# Tuning a nanobody against a bacteriocin immunity protein

The target, a bacteriocin immunity protein from Enterobacterales: MKFSAKQLQAVSAREDEKYIDGIVREAEADPRFELKDPATLKTRLTEALQYARQIHLDDPNLLHSFLYMEACQPGLTASPAIRKALEETDDPNQRWRDMMNAAVNLAKRKS

The starting nanobody: QVQLQESGGGLVQAGGSLRLSCTTSGFTDGFYDMSWFRQAPGEEREFVGEIFLLGNKTRYADSVKGRFTISRDNAKNTFYLQMNSLKTEDTAVYYCARLPFYRGPDNLEYYDPWGQGTQVTVSS

Here is the predicted structure of the unmutated complex.
Amino acid sequence: MKFSAKQLQAVSAREDEKYIDGIVREAEADPRFELKDPATLKTRLTEALQYARQIHLDDPNLLHSFLYMEACQPGLTASPAIRKALEETDDPNQRWRDMMNAAVNLAKRKS
Amino acid sequence: QVQLQESGGGLVQAGGSLRLSCTTSGFTDGFYDMSWFRQAPGEEREFVGEIFLLGNKTRYADSVKGRFTISRDNAKNTFYLQMNSLKTEDTAVYYCARLPFYRGPDNLEYYDPWGQGTQVTVSS
């Protein structure tokens, strides 16, 4: 049996929704932080996922971290500065990894 | 290669104290919280406690709350588990483990790496 393009798109959209719902459940249950804006979380993660795929930020672990950081800090993945940095490179996966490392190193210096 | 090494286990009498160390090496990023788990013979690994990325917050299992304390020495890349008022029920192999802070703590598959463990035996 072969699926139409429309049927394949519907399956992909359903898989994306399941993935996002999983991230929402992880973030809601995470005792390390309180969600700041839970009412918009699913919409924000949906938009972040679409953006990440558009720019080919697609390593499964880095994609997960991109979405999880949006859950932790609303609007982070829509920031013009962050988007500019990710779009000015041939390797958005590596750029995102480097940006996260820099942010965490700054946070560690304050503790 | 990212590695965790526990040390400081041993034999101690009930009511005594012991301090475990978890020395980290090969970390190329700081995207993690550090956790302690324990496993008694014939049982599953049990959460003991966790120190969060910023180092200013900890949480503990109810069974050890008030008796165990986790701390961090950034200069030595070492995390500690101070265990006081030890009970025979605390006898187990103790493991430290790393959790990426962008993963929920519910799923043990997200912890990577684990140390090889250090035995704590509390005699009555």
């Amino acid at each position: 049996m072969k699926f139409s393009a429309k049927q394949l798109q519907a399956v992909s959209a359903r898989e994306d929704e399941k993935y996002i719902d999983g991230i929402v459940r992880e973030a809601e249950a995470d005792p390390r932080f309180e969600l700041k804006d839970p009412a918009t979380l699913k919409t924000r993660l949906t938009e972040a996922l679409q953006y990440a795929r558009q720019i080919h930020l697609d390593d499964p672990n880095l994609l997960h971290s991109f979405l999880y950081m949006e859950a932790c800090q609303p609007g982070l993945t829509a920031s013009p500065a962050i988007r500019k940095a990710l779009e000015e490179t041939d390797d958005p996966n590596q750029r995102w990894r480097d940006m996260m490392n820099a942010a965490v190193n700054l946070a560690k210096r304050k503790s | 290669q990212v590695q965790l090494q526990e040390s400081g286990g041993g034999l101690v009498q009930a009511g005594g104290s012991l301090r475990l160390s978890c020395t980290t090496s090969g970390f190329t990023d700081g995207f993690y919280d550090m956790s302690w788990f324990r496993q008694a013979p014939g049982e599953e690994r049990e959460f003991v406690g966790e120190i969060f990325l910023l180092g200013n917050k900890t949480r503990y299992a109810d069974s050890v709350k008030g008796r165990f304390t986790i701390s961090r020495d950034n200069a030595k890349n070492t995390f500690y588990l101070q265990m006081n008022s030890l009970k025979t029920e605390d006898t187990a192999v103790y493991y430290c483990a790393r959790l990426p802070f962008y993963r929920g703590p519910d799923n043990l598959e997200y912890y990577d790496p684990w140390g090889q463990g250090t035995q704590v035996t509390v005699s009555s």

Residues are numbered sequentially along each chain, not by an antibody scheme. The target site includes a loop carrying Asp30, Pro31 and Arg32, plus helical surfaces around Glu26, His64 to Met69, and Met100 to Val104. The nanobody's CDR3 covers Glu26, the loop and the His64 region. CDR2 also meets the loop, while CDR1 reaches both Arg32 and the Met100 helix.

All structures here are computer models, and the effects on binding are predicted from them rather than measured. Each mutant is compared with the working design, meaning the best so far.

## 1. Pro100Tyr

Does Pro100Tyr in CDR3 hurt binding?

Prediction: yes, binding suffers. The proline only grazes target Arg32, yet with tyrosine the nanobody cannot be placed reliably. Proline's rigidity may help shape CDR3, and it stays.

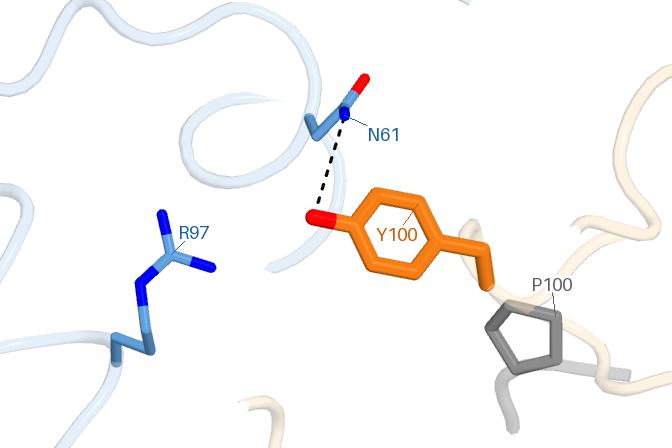
Pro100Tyr with target Asn61 and Arg97, showing the old side chain in gray, the new in orange and target residues in blue. Throughout, dashed lines are the polar contacts of just the one model drawn; the discussion ignores those that don't recur across predictions.

## 2. Phe52Gln

Is the Phe52Gln mutant a stronger binder?

Prediction: yes, stronger. In CDR2, phenylalanine rests against target Arg32. Glutamine makes only light contact, while binder Glu50 now packs against that arginine. A slimmer, polar neighbor may suit the charged side chain better. Gln52 joins the working design.

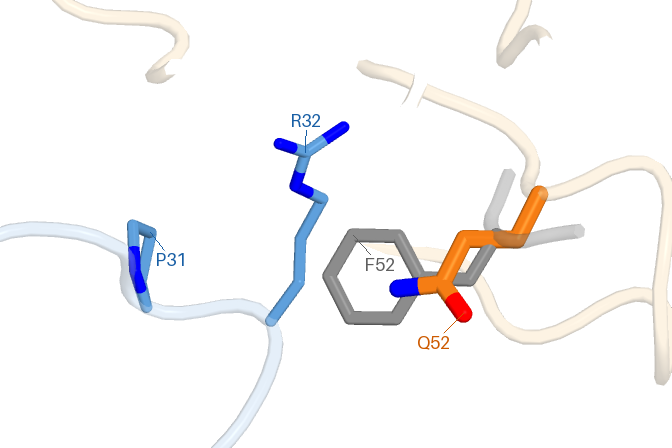
Phe52Gln with target Pro31 and Arg32.

## 3. Pro105Trp

True or false: Pro105Trp boosts affinity?

Prediction: false; affinity drops sharply. This CDR3 proline nestles against target Asp30 and Pro31, and the mutant has no dependable binding position. Tryptophan is probably too bulky for the turn, so proline stays.

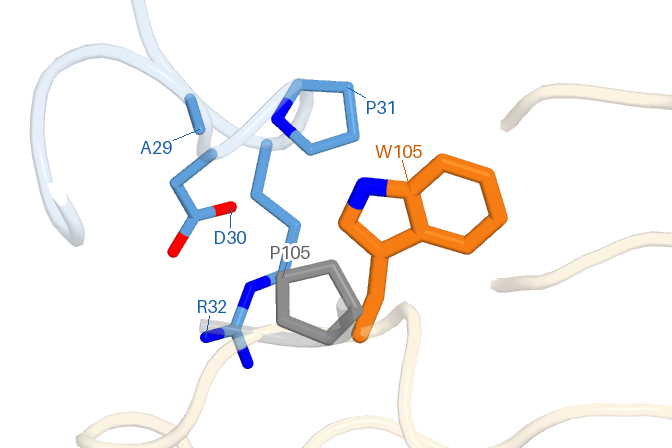
Pro105Trp with target Ala29 through Arg32.

## 4. Asp106Ile

Does Asp106Ile make a stronger binder or a weaker one?

Prediction: a much weaker one. Asp106 in CDR3 hardly reaches target Ala29, yet isoleucine leaves the complex uncertain. The contacts do not explain so large a loss. Aspartate remains.

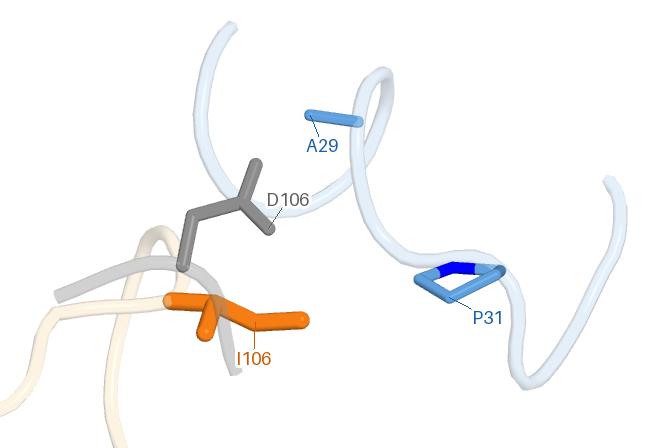
Asp106Ile, overlaid on the earlier design's pose, with target Ala29 and Pro31.

## 5. Gly30Asn

Would a colleague be right to expect poorer binding from Gly30Asn?

Prediction: no, it binds more strongly. The CDR1 glycine only brushes target Val104 and Lys108. Asparagine packs against target Asn101 and Val104, with a backbone hydrogen bond to Asn101 and another hydrogen bond to Asn105. Its amide seems well matched to this polar part of the helix.

Binder Asp29 also gains contact with target Arg97 and Asn101, although binder Phe31 leaves target Val104 and binder Arg103 loses its hydrogen bond to target His64. Asn30 is carried forward.

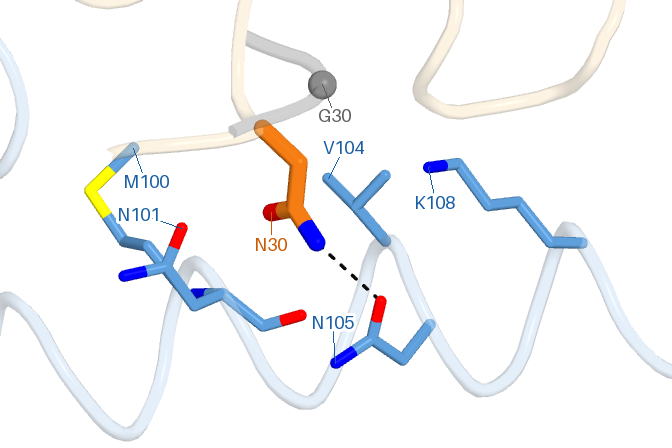
Gly30Asn with target Asn101, Val104, Asn105 and Lys108.

## 6. Leu54Phe and Tyr110Arg

Before we order Leu54Phe with Tyr110Arg, does the pair hurt binding?

Prediction: no, it helps. In CDR2, position 54 shifts from target Ala103 and Val104 to Val104 and Ala107, a nonpolar surface suited to a ring. In CDR3, arginine keeps tyrosine's packing against target Glu26 and adds a salt bridge. Binder Arg103 regains its hydrogen bond to target His64, while contacts with target Lys108 and Ser111 disappear. Both substitutions are kept, though neither can be credited alone.

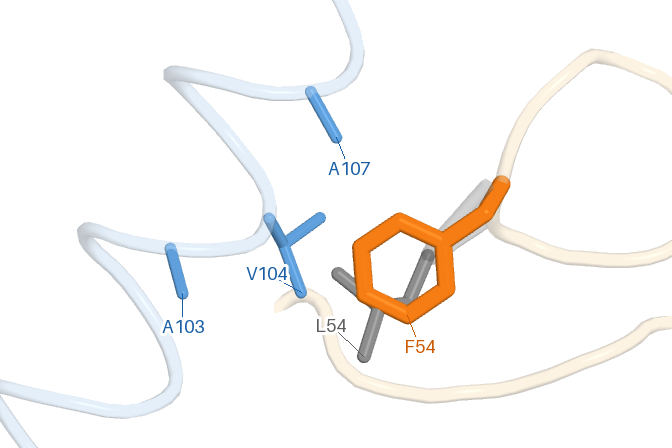
Leu54Phe with target Ala103, Val104 and Ala107.

## 7. Phe101Gly and Arg103Lys

Do Phe101Gly and Arg103Lys together make a stronger binder?

Prediction: no, a far weaker one. Both original CDR3 residues make backbone hydrogen bonds to target Arg32. Phe101 also covers target Met69 and Met100, while Arg103 engages target Glu26 and His64. The mutant has no convincing fit and is dropped. Losing the ring is a plausible cause, but lysine may contribute.

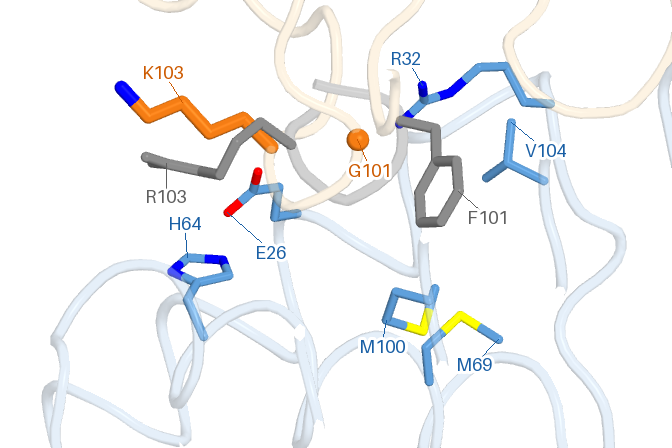
Phe101Gly and Arg103Lys with target Glu26, Arg32, His64, Met69 and Met100.

## 8. Leu53Ala

True or false: Leu53Ala raises affinity?

Prediction: true, affinity goes up. Both side chains touch target Val104 from CDR2, and binder Phe31 now gains contact with target Arg97. A methyl group appears sufficient, and less bulk may let neighboring loops settle. Ala53 enters the working design.

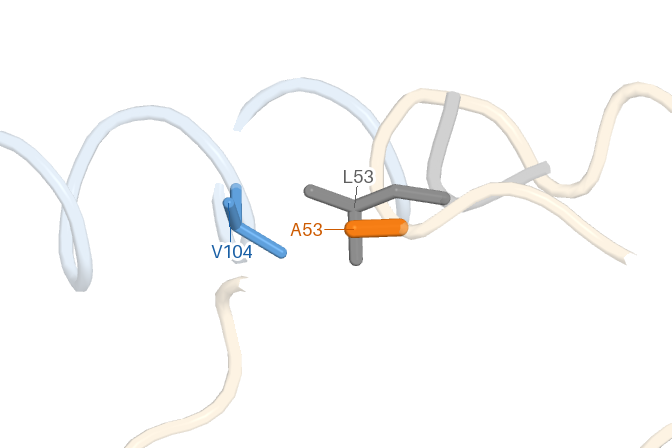
Leu53Ala with target Val104.

## 9. Gly104Tyr

Which describes the Gly104Tyr mutant, a stronger binder or a weaker one?

Prediction: a far weaker one. Tyrosine keeps this CDR3 glycine's backbone hydrogen bond to target Glu26 and adds packing against target Ala29, Asp30 and Pro31. However, binder Arg103 loses its salt bridge, and binder Pro105 comes away from target Pro31 and Arg32. The new contacts seem to come at the expense of the loop's fit, so glycine stays.

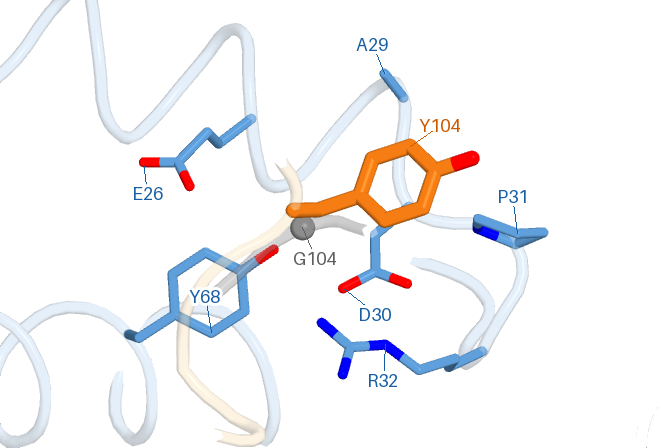
Gly104Tyr with target Glu26 and Ala29 through Arg32.

## 10. Gly55Asp and Tyr102Phe

Is it true that Gly55Asp with Tyr102Phe binds more poorly?

Prediction: yes, it does. In CDR2, glycine skims target Ala107 and Ser111, whereas aspartate finds no steady partner. In CDR3, phenylalanine retains tyrosine's contacts with target Ser65 and Tyr68 and adds Met100, which binder Phe101 no longer touches. Either the added charge or the missing hydroxyl could be responsible. Neither substitution is kept.

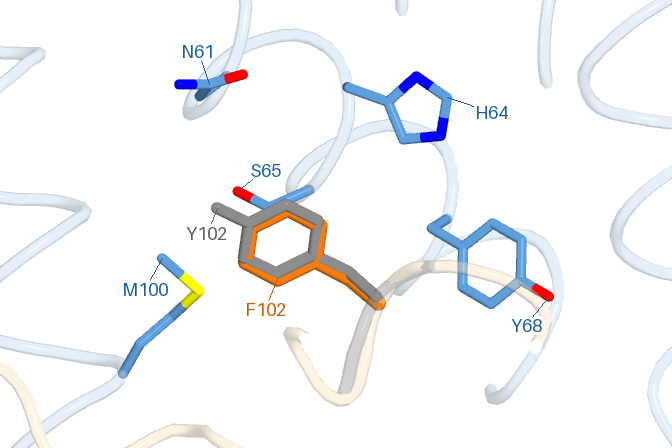
Tyr102Phe with target Ser65, Tyr68 and Met100.

## 11. Tyr102Ile

Before Tyr102Ile goes on the order sheet, does it harm binding?

Prediction: yes, severely. Tyrosine lies against target Ser65 and Tyr68, and isoleucine yields no trustworthy arrangement. A short, branched side chain probably cannot replace the flat ring. Tyrosine stays.

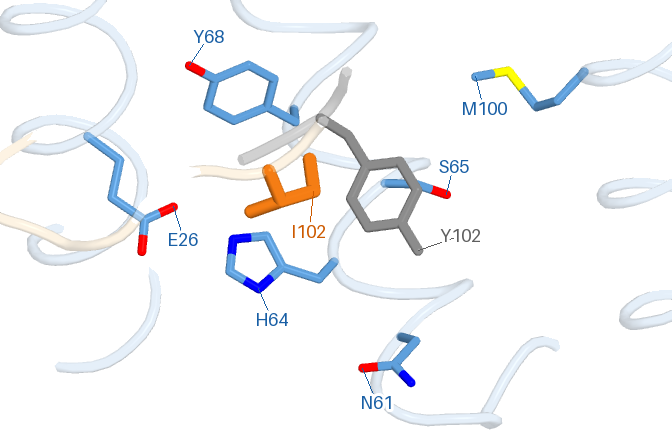
Tyr102Ile with target His64, Ser65 and Tyr68.

## 12. Phe101Val and Tyr102Asn

Is the mutant with Phe101Val and Tyr102Asn a stronger binder?

Prediction: no, it is much weaker. The pair removes the rings covering target Met69, Met100, Ser65 and Tyr68, and no clear binding position emerges. Lost aromatic packing is a likely cause, though the two effects cannot be separated. Both are discarded.

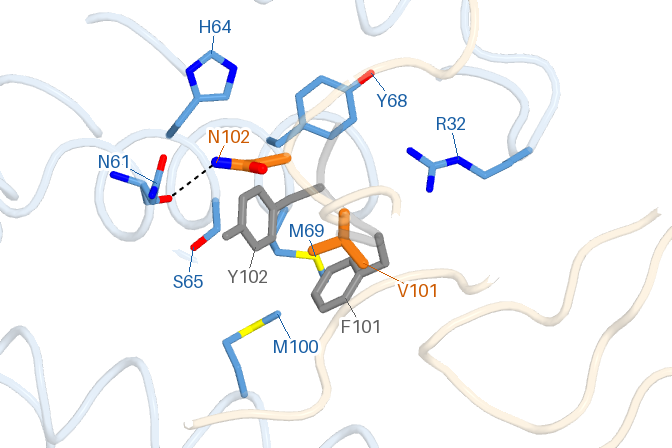
Phe101Val and Tyr102Asn with target Ser65, Tyr68, Met69 and Met100.

## 13. Gly104Glu

True or false: Gly104Glu improves affinity?

Prediction: false; affinity falls steeply. Glutamate loses glycine's backbone hydrogen bond and sits against target Glu26 and Asp30, while binder Arg110 stops packing against Glu26. Charge repulsion may add to the cost of fitting a side chain here. Glycine remains.

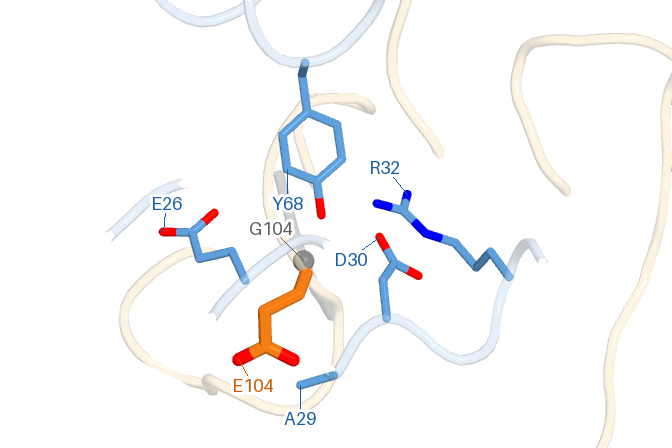
Gly104Glu with target Glu26, Asp30 and Arg32.

## 14. Arg103Pro

Is the Arg103Pro mutant stronger or weaker than the working design?

Prediction: far weaker. Arginine makes a salt bridge to target Glu26, a hydrogen bond to His64 and a backbone hydrogen bond to Arg32. With proline, the placement becomes unreliable. Proline lacks a backbone NH and may distort the loop, so arginine stays.

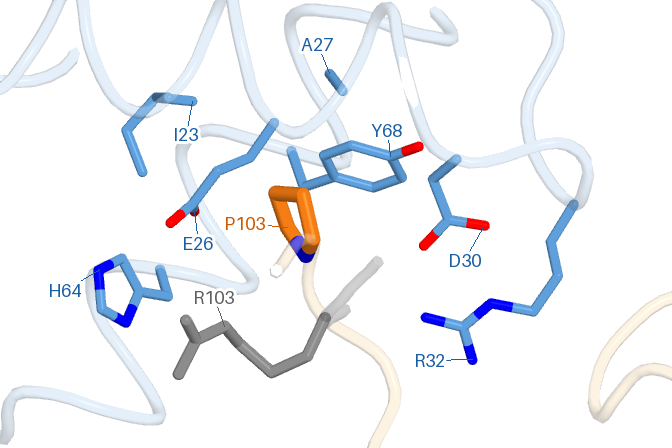
Arg103Pro with target Glu26, Arg32 and His64.

## 15. Arg110His

If a colleague expects Arg110His to bind more poorly, should we agree?

Prediction: no, binding is comparable. Histidine still leans on target Glu26 without the salt bridge, and binder Tyr102 gains a backbone hydrogen bond to target His64. The charge pair appears replaceable, but with no clear gain, Arg110 stays.

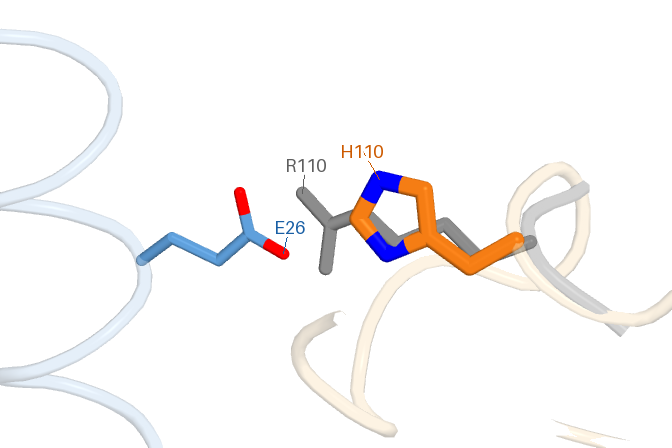
Arg110His with target Glu26.

## 16. Asn30Leu

Would ordering Asn30Leu cost us binding?

Prediction: yes, a great deal. Leucine is similar in size, but its side chain cannot hydrogen bond with target Asn101 or Asn105. The mutant finds no reliable fit, suggesting that polar contacts matter more here than filling space. Asparagine is retained.

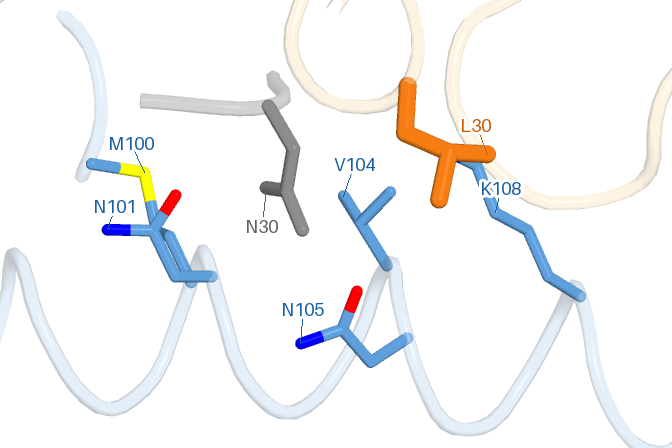
Asn30Leu, overlaid on the earlier design's pose, with target Asn101, Val104 and Asn105.

## 17. Arg103Tyr

Does Arg103Tyr give a stronger binder?

Prediction: no, it binds about as well. Tyrosine preserves the backbone hydrogen bond to target Arg32 and the packing against His64, and hydrogen bonds to target Asn61 instead of His64. Binder positions 103 and 110 both lose their salt bridges to target Glu26, so backbone geometry and packing may matter more than charge. The working design is unchanged.

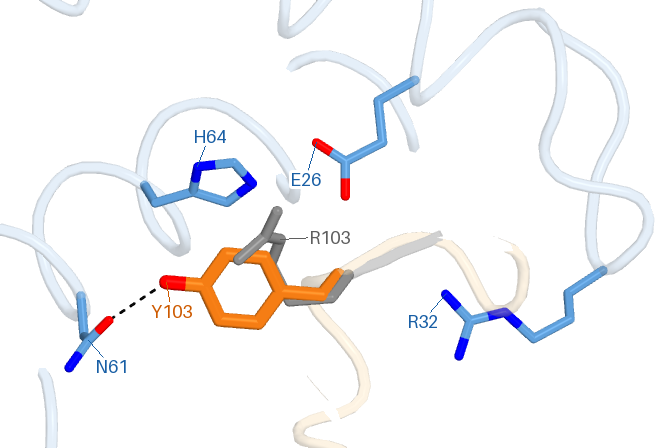
Arg103Tyr with target Glu26, Arg32, Asn61 and His64.

## 18. Gly104Met

True or false: Gly104Met increases affinity?

Prediction: false; affinity goes down. Methionine touches target Glu26 and Ala29 but gives up glycine's backbone hydrogen bond. Tyrosine keeps that bond and fares worse still, so the shared problem is more likely crowding or backbone strain. Glycine stays.

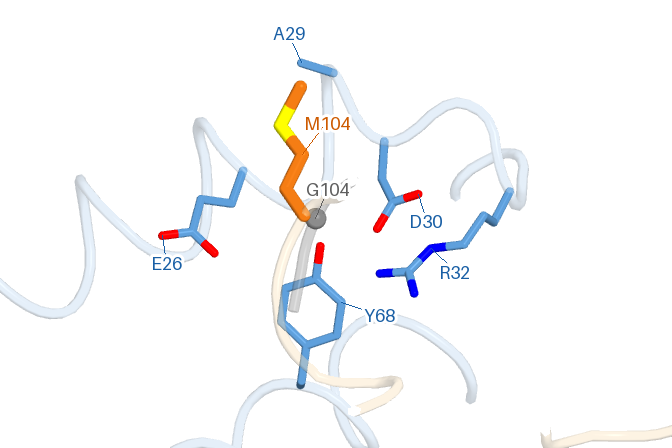
Gly104Met with target Glu26, Ala29 and Asp30.

## The resulting design

The best design carries Gly30Asn, Phe52Gln, Leu53Ala, Leu54Phe and Tyr110Arg. It is predicted to bind far better than the start, with a confidently modelled interface.

Its sequence: QVQLQESGGGLVQAGGSLRLSCTTSGFTDNFYDMSWFRQAPGEEREFVGEIQAFGNKTRYADSVKGRFTISRDNAKNTFYLQMNSLKTEDTAVYYCARLPFYRGPDNLERYDPWGQGTQVTVSS

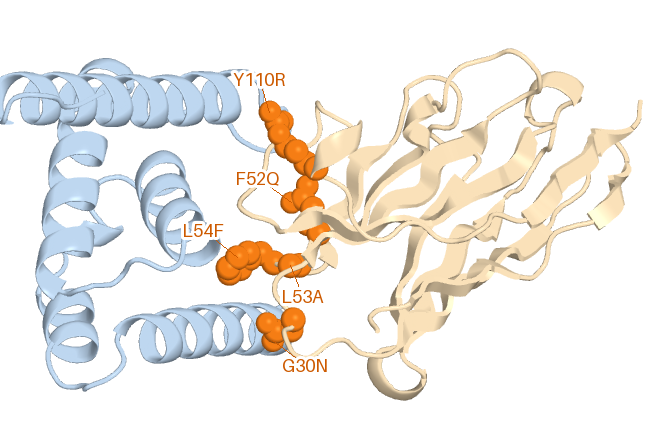
The final complex, with the target in pale blue, the binder in pale orange and side chains that differ from the start as orange spheres.

## What this target wants

The predictions favor a CDR3 that keeps its shape against the target's Arg32 loop, with binder Pro100, Gly104 and Pro105 intact. They favor aromatic rings at binder positions 101 and 102, although 101 is never changed alone. Position 103 accepts arginine or tyrosine, which both pack against target His64 and preserve the backbone bond to Arg32. Position 110 accepts arginine or histidine against target Glu26.

Along the target's Asn101 to Ala107 helix, the models prefer a hydrogen-bonding asparagine at binder position 30 and a small alanine at 53, and they accommodate phenylalanine at 54. Beside target Arg32, which forms a salt bridge with binder Asp33, they prefer glutamine to phenylalanine at 52.

They argue against adding a large side chain at binder position 104, bulk at 105 or proline at 103, and against replacing Asn30 or Asp106 with a greasy residue. Extra contacts bring no predicted benefit when they disturb the fit of CDR3.